# Editing a minibinder against a Legionella secreted endonuclease

The starting design is a helical minibinder of 71 residues. Its first two helices lie against a helical surface of the target, a secreted endonuclease from Legionella, whose sequence here may cover just one domain. All structures and binding outcomes are computed, and none has been measured in an experiment.

Target: MLRFVVMAWAMFMLNSCAAHDERYYRLNPPELIDVMKACPEKQPRHLSCDELKPVFAEVSQMAYQLQINPQRFGSRILSLQEELGKQQALLEQNPNQPQLAADIEKKQQQLAELLAIVRWLEAPEG

Starting design: MSRKLKIRAVLFRIFKRMLRKNKGKNAESTLRFLMNMREDFLETSDDPEEIELLERMFREFMEVYDEVMRA

Modelled complex:
């Protein structure tokens, strides 16, 4: 929704947001690849090419893992989903558990990152 | 559709695509994984509509499996 707020001007609408942090690139592998292809000649705005190198390495490793052992990758996804379901049920029973809520958010991010790899390698662009 | 089913749908789609792309490489281990995923869902779900959707996804995978293996 916010990505379409200003279509008439400003480069932020074309870039989705004003700031692209490490979390953003982990969830958007095609954009990370494009940025890394332009390194070092073209530096991204908020993170340097050197800061993105370890992110690129981790994303690339996950993509490689999906390609060489998709069944294990699928098992990681299913296991995270099952663990999240159990933790979410516990949080619903007693909502005043800030450590559990933080752990859930971390697992949701991990699951989202794995699904982003699947979407990237599933996409017809390749 | 429940989140549990949505994630399984994603896995059926990626495994179908990889089976075609790899020309059946690892076809038997892929089938074994999806059979186990199917059985686990059938044991843990009580929603007949979701069971039917999962069974359809498995049948669609099997159509691709047969196509790739016998083409």
């Amino acid at each position: 929704m916010l990505r379409f707020v200003v279509m008439a001007w400003a480069m932020f609408m074309l870039n989705s947001c004003a700031a692209h942090d490490e979390r953003y690139y982990r969830l958007n592998p095609p954009e990370l690849i494009d940025v890394m292809k332009a390194c070092p000649e073209k530096q991204p705005r908020h993170l340097s090419c050197d800061e993105l190198k370890p992110v690129f390495a981790e994303v690339s490793q996950m993509a490689y893992q999906l390609q060489i052992n998709p069944q294990r990758f699928g098992s990681r996804i299913l296991s995270l989903q099952e663990e999240l379901g159990k933790q979410q049920a516990l949080l619903e029973q007693n909502p005043n558990q800030p450590q559990l809520a933080a752990d859930i958010e971390k697992k949701q991010q991990q699951l989202a990152e794995l699904l982003a790899i699947v979407r990237w390698l599933e996409a017809p662009e390749g | 559709m429940s989140r549990k089913l949505k994630i399984r749908a994603v896995l059926f789609r990626i495994f179908k695509r990889m089976l075609r792309k790899n020309k059946g490489k690892n076809a038997e281990s892929t089938l074994r994984f999806l059979m186990n995923m199917r059985e686990d869902f059938l044991e843990t779900s009580d929603d007949p509509e979701e069971i039917e959707l999962l069974e359809r996804m498995f049948r669609e995978f099997m159509e691709v499996y047969d196509e790739v293996m016998r083409a």

Along binder helix 1, I7 touches target Q81, R8 and L11 meet target L78, and V10 and I14 rest on target V118. Binder R13 and R17 engage target E122, while F15 and M18 cover target P70. From helix 2, T30 hydrogen-bonds to target Q71, and F33 and M37 lie against target L78.

Each candidate edits the running best, initially this design, and is compared with it.

## M18Q

Problem: What happens when M18, in binder helix 1, becomes glutamine?

Solution: M18Q is far less likely to bind, by the model. The methionine lies against target L66, Q67 and P70, whereas the candidate cannot be placed reliably. Glutamine is similar in length, so its polar amide probably suits this largely nonpolar patch poorly. The starting design stays.

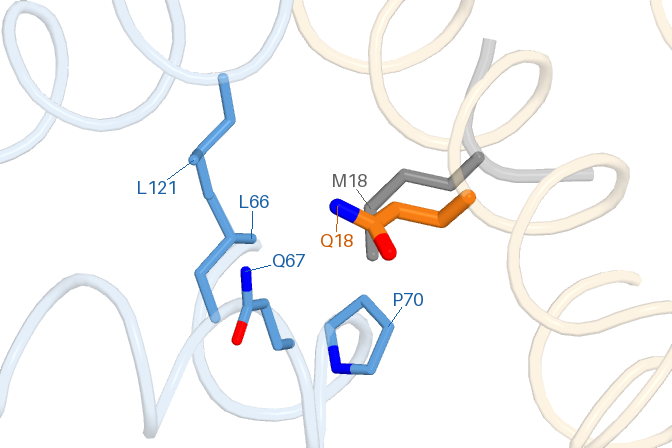
M18Q near target L66, Q67, P70 and L121, with the old side chain gray, the new one orange and target residues blue. In every panel, a dashed line is a polar contact in that particular model; the description keeps to bonds found in a majority of the models.

## R8L+F33W

Problem: How does the binder fare with leucine at 8 and tryptophan at 33?

Solution: The pair is predicted to impair binding severely and is dropped. Both original residues touch target L78, and F33 also spans target Q71, G74 and S75. No dependable binding arrangement emerges. Tryptophan may crowd that surface, or leucine may lack arginine's reach.

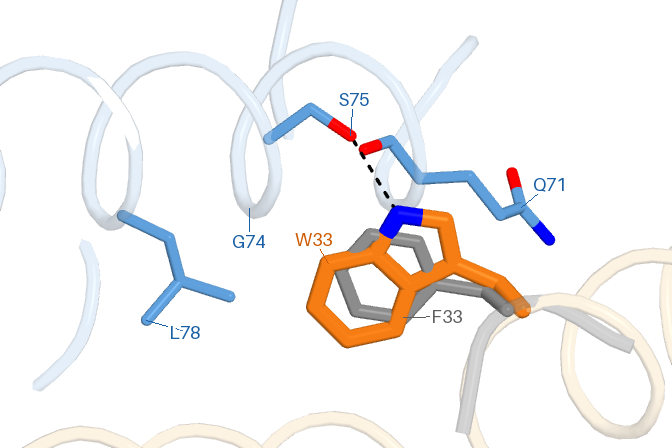
F33W beside target Q71, G74, S75 and L78.

## M18T

Problem: Does threonine suit binder position 18?

Solution: M18T is a poorer predicted binder and is not kept. Its position on the target is uncertain. Short and polar, threonine likely cannot replace methionine's nonpolar cover over target L66, Q67 and P70.

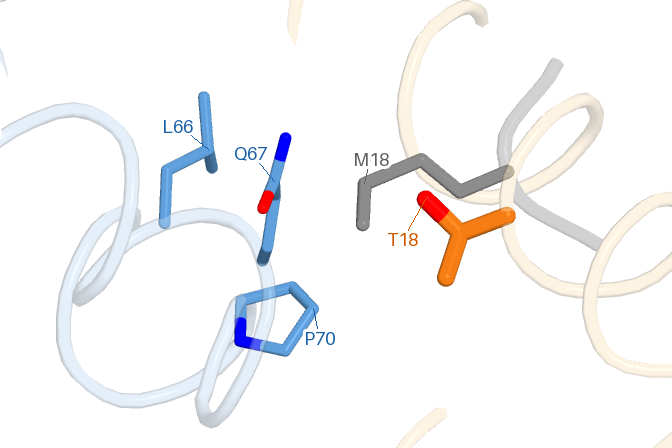
M18T with target L66, Q67 and P70.

## I7T+R8L

Problem: What follows from putting threonine and leucine at neighboring positions 7 and 8 of helix 1?

Solution: This candidate comes out far behind in the prediction and is discarded. I7 rests on target Q81 and R8 on target L78, but their replacements cannot be located with confidence. Threonine keeps isoleucine's branching while shedding nonpolar surface, a possible cost that cannot be separated from R8L.

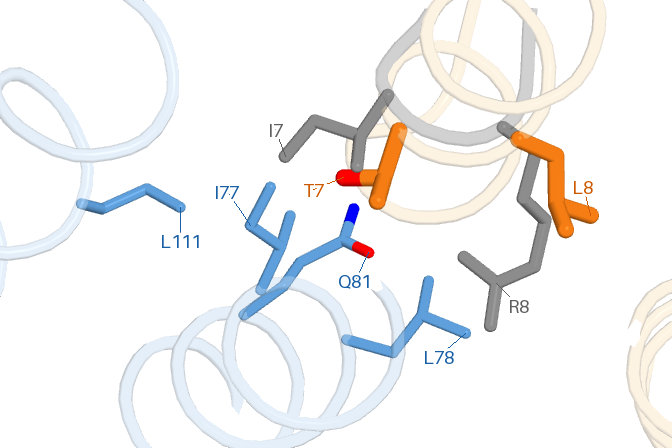
I7T+R8L laid onto the earlier design's pose, with target I77, L78, Q81 and L111.

## R3F+M37S

Problem: What do phenylalanine at 3, in helix 1, and serine at 37, in helix 2, do together?

Solution: They are predicted to diminish binding, so neither is kept. R3 only grazes target Q81 and L111, while M37 sits against target L78. The model settles on no clear arrangement. Serine probably leaves that leucine less covered, though R3F may also contribute.

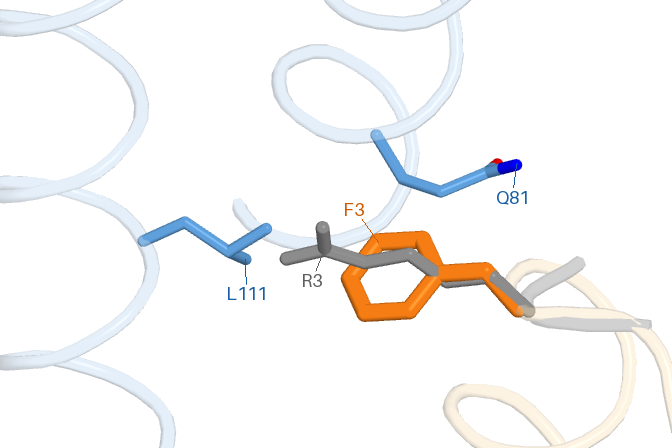
R3F near target Q81 and L111.

## K4E+I7T

Problem: How does reversing the charge at binder position 4 combine with threonine at 7?

Solution: By the model, the candidate is much less likely to bind, and the starting design remains. K4 brushes target Q81 and I7 lies against it, but the new interface is unresolved. Both candidates containing I7T fall sharply, which casts suspicion on that edit without isolating it.

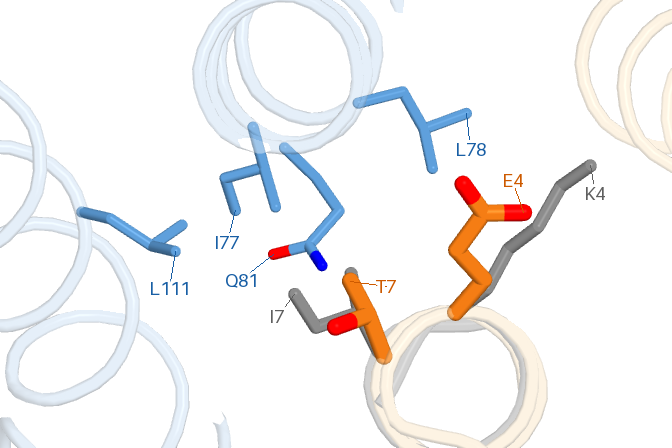
K4E+I7T near target I77, L78, Q81 and L111.

## R3E+S29A

Problem: What is the effect of glutamate at 3, in helix 1, with alanine at 29, in helix 2?

Solution: The pair is predicted to boost binding greatly and becomes the running best. A29 settles against target Q71, which serine only skimmed. E3 still grazes target Q81 but no longer target L111, and M18 loses target L66. Alanine favors helices, as does a negative charge near a helix's start, so either edit might steady the binder. These modest contact changes do not explain so large a gain.

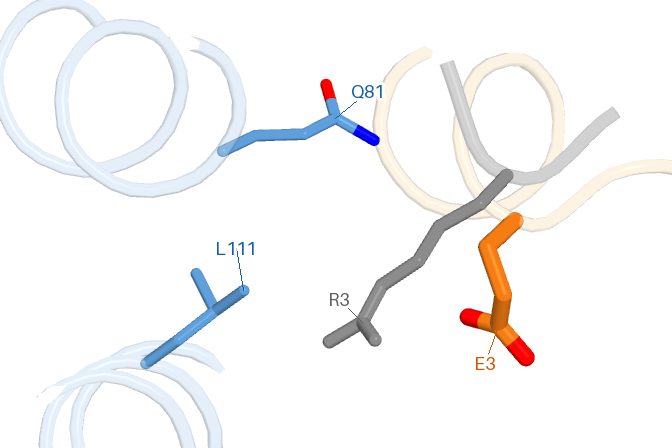
R3E near target Q81 and L111.

## R8H+F15L

Problem: How do histidine at 8 and leucine at 15 affect helix 1?

Solution: They make a much poorer predicted binder and are set aside. In the running best, R8 lies on target L78 and hydrogen-bonds to target Q81, whereas the shorter histidine scarcely reaches either. L15 keeps target P70 but gives up phenylalanine's contact with target Q71. Binder I14 also trades target L121 for L66. Lost reach at 8 is a plausible cause, though untested alone.

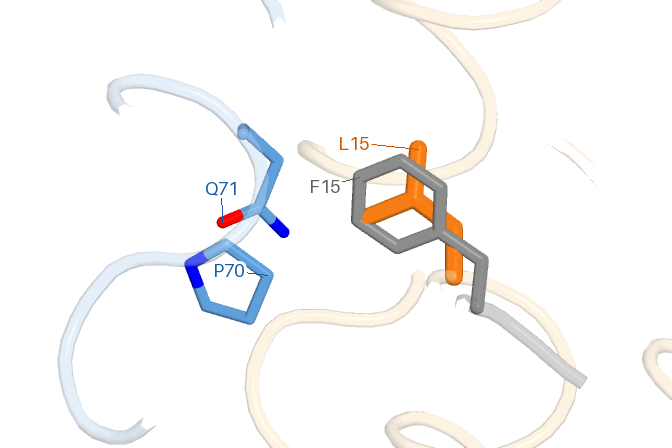
F15L beside target P70 and Q71.

## I7H+F33Y

Problem: What comes of histidine at binder position 7 and tyrosine at 33?

Solution: Predicted binding diminishes sharply, and the running best stands. I7 now touches target L115 as well as Q81, and F33 lies across target Q71, G74, S75 and L78. The candidate has no trustworthy placement. Both edits bring polar groups into close-fitting sites, where they may shed water without finding hydrogen-bond partners.

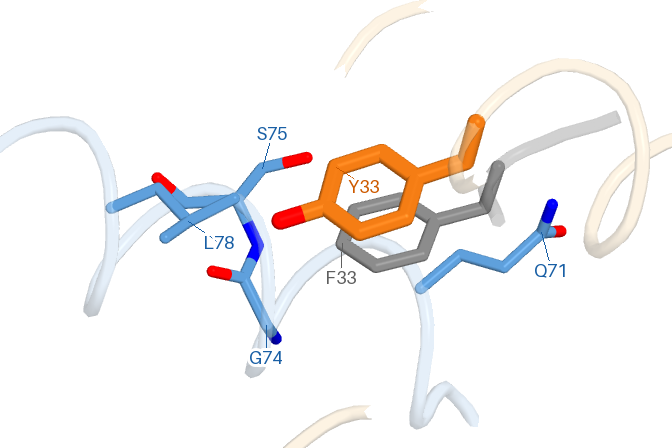
F33Y with target Q71, G74, S75 and L78.

## M18L+R70A

Problem: What happens with leucine at 18 and alanine at binder position 70, in helix 3?

Solution: The candidate comes out ahead in the prediction and becomes the running best. L18 keeps target P70 but loses methionine's contact with target Q67, while binder I14 gains target L66. Binder residue 70 has no lasting target contact before or after. Unlike glutamine and threonine, leucine keeps position 18 nonpolar, which may suit the proline ring, although an indirect benefit from R70A remains possible.

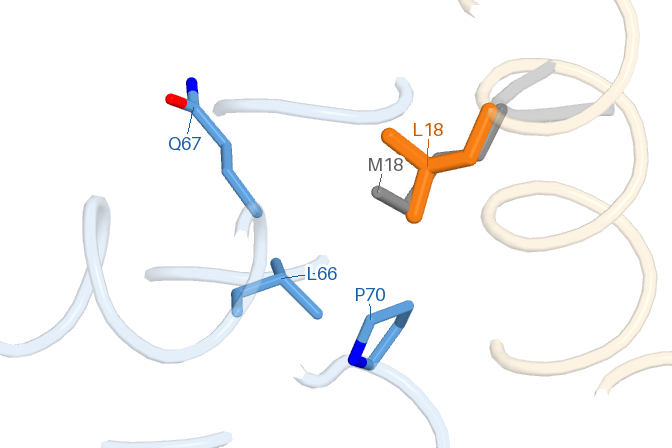
M18L near target L66, Q67 and P70.

## V10L

Problem: What does lengthening V10 to leucine do in helix 1?

Solution: V10L is predicted to improve binding and is carried forward. Valine touches only target V118, while leucine also reaches target R119 and E122, presumably along the carbon portions of their side chains. That wider fit seems to outweigh a lost backbone hydrogen bond between binder E3 and target Q81.

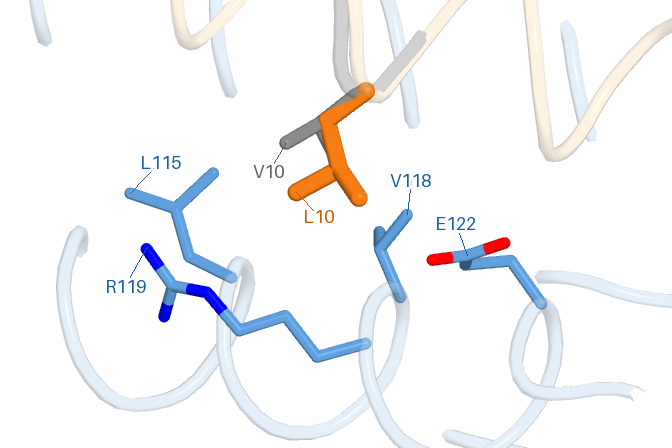
V10L among target L115, V118, R119 and E122.

## L10M+R13G

Problem: How does helix 1 respond to methionine at 10 and glycine at 13?

Solution: Predicted binding is essentially unchanged, so the running best is retained. M10 keeps target V118 and R119 and exchanges target E122 for L115, while binder L11 picks up target G74. Glycine gives up R13's salt bridge to target E122. The bridge therefore appears dispensable here, unless the new packing offsets its loss.

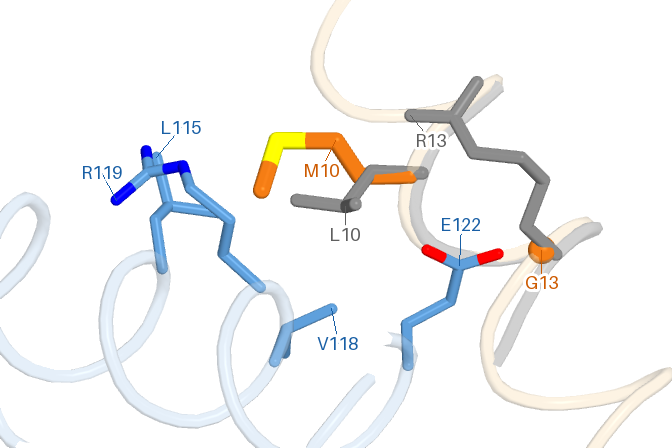
L10M+R13G with target L115, V118, R119 and E122.

## R13K+R17W

Problem: What if binder arginines 13 and 17 become lysine and tryptophan?

Solution: The model finds this candidate less likely to bind, and it is dropped. K13 touches target E122 without the salt bridge. W17 lies on target L121 and P124, losing arginine's packing and backbone hydrogen bond with E122. Binder L10 also leaves E122, though E3 regains its bond to target Q81. Since the previous candidate tolerates losing the bridge, the broader retreat from E122 or tryptophan's bulk may matter more.

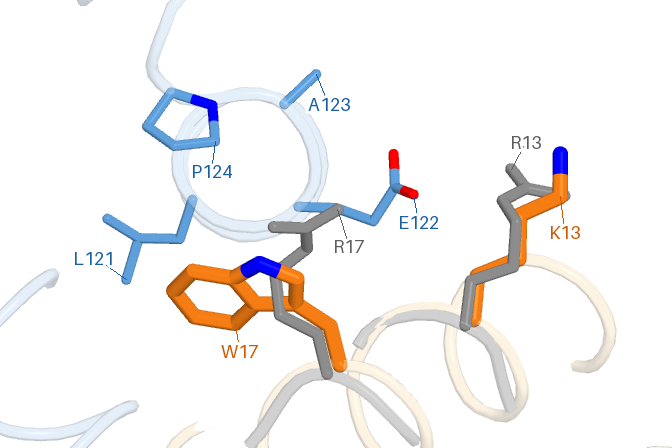
R13K+R17W beside target L121, E122, A123 and P124.

## L10N+R13Y

Problem: How do asparagine at binder position 10 and tyrosine at 13 fare?

Solution: Together they fall far behind in the prediction and are not adopted. L10 covers target V118, R119 and E122, and R13 pairs with E122, but no reliable interface replaces these contacts. Valine, leucine and methionine all offer V118 a nonpolar partner, so asparagine's polarity is a likely problem. Tyrosine may add to it.

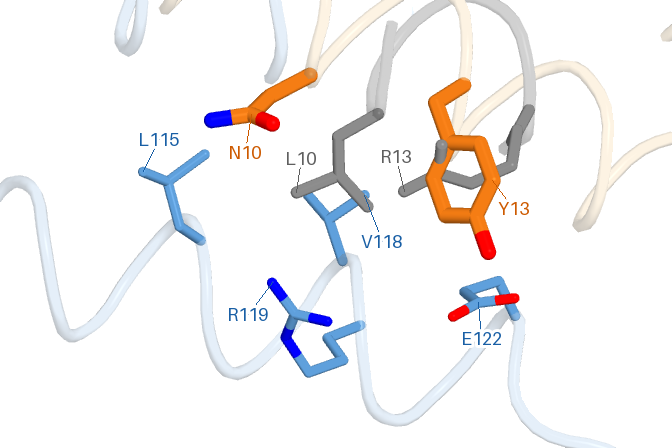
L10N+R13Y with target L115, V118, R119 and E122.

## M37K

Problem: What does lysine do in place of M37, in binder helix 2?

Solution: M37K is predicted to impair binding heavily and is rejected. Lysine still touches target L78, but binder F15 and A29 lose target Q71, and R8 loses its hydrogen bond to target Q81. New contacts from binder E3 to Q81 and L11 to target G74 evidently do not compensate. A charge beside the nonpolar L78 may unsettle the wider interface.

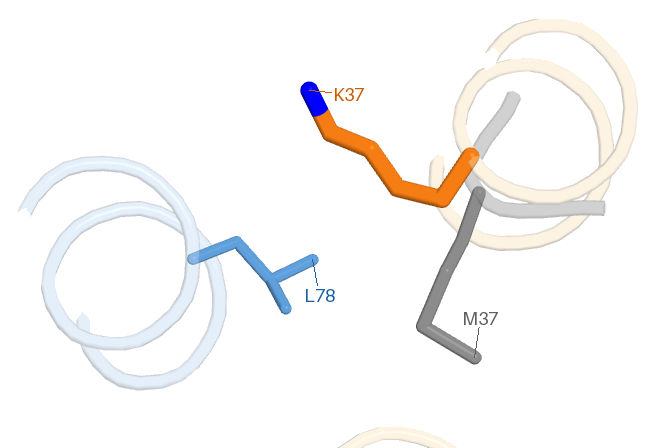
M37K against target L78.

## F15M+R17M

Problem: What results from methionine at both 15 and 17 of helix 1?

Solution: The prediction is about level, and the running best stays. M15 keeps target P70 but not Q71, and binder T30 loses its hydrogen bond to Q71. M17 only skims target L121 and E122, giving up arginine's backbone hydrogen bond to E122 and its contact with target P124. Binder L11 and L18 gain target G74 and L66, respectively, which may balance the losses.

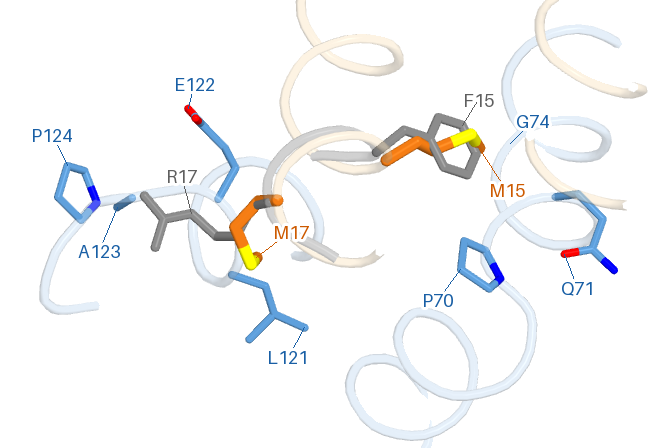
F15M+R17M near target P70, Q71, L121, E122 and P124.

## The overall best design

The best design carries R3E+S29A, M18L+R70A and V10L. It is a far better predicted binder than the start, with a confidently modeled interface.

Final design: MSEKLKIRALLFRIFKRLLRKNKGKNAEATLRFLMNMREDFLETSDDPEEIELLERMFREFMEVYDEVMAA

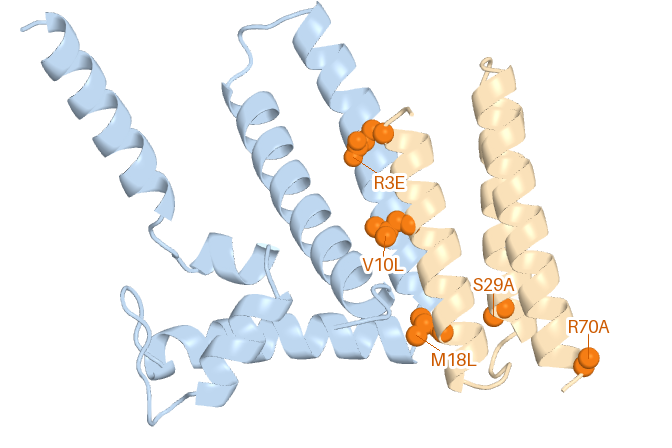
The final complex, with the target pale blue, the binder pale orange and side chains that differ from the start as orange spheres.

## What this target wants

The predictions favor a largely nonpolar face across two binder helices. The clearest cases, from single edits, are leucine at 10 against target V118, an uncharged methionine at 37 against target L78, and a nonpolar residue at 18 over target P70. Binder L11 and I14 fill out this face but are never edited.

Paired edits suggest keeping isoleucine at 7, phenylalanine at 33, and the long arginine at 8 that reaches target L78 and Q81. Glutamate at 3 and alanine at 29 are favored together. Positions 13, 15 and 17 appear more forgiving, since each can lose contacts in a candidate whose predicted binding holds steady.

The predictions argue against polar or charged replacements at 18 and 37 and, less certainly, against polar residues at 7 and 10 or larger rings at 17 and 33.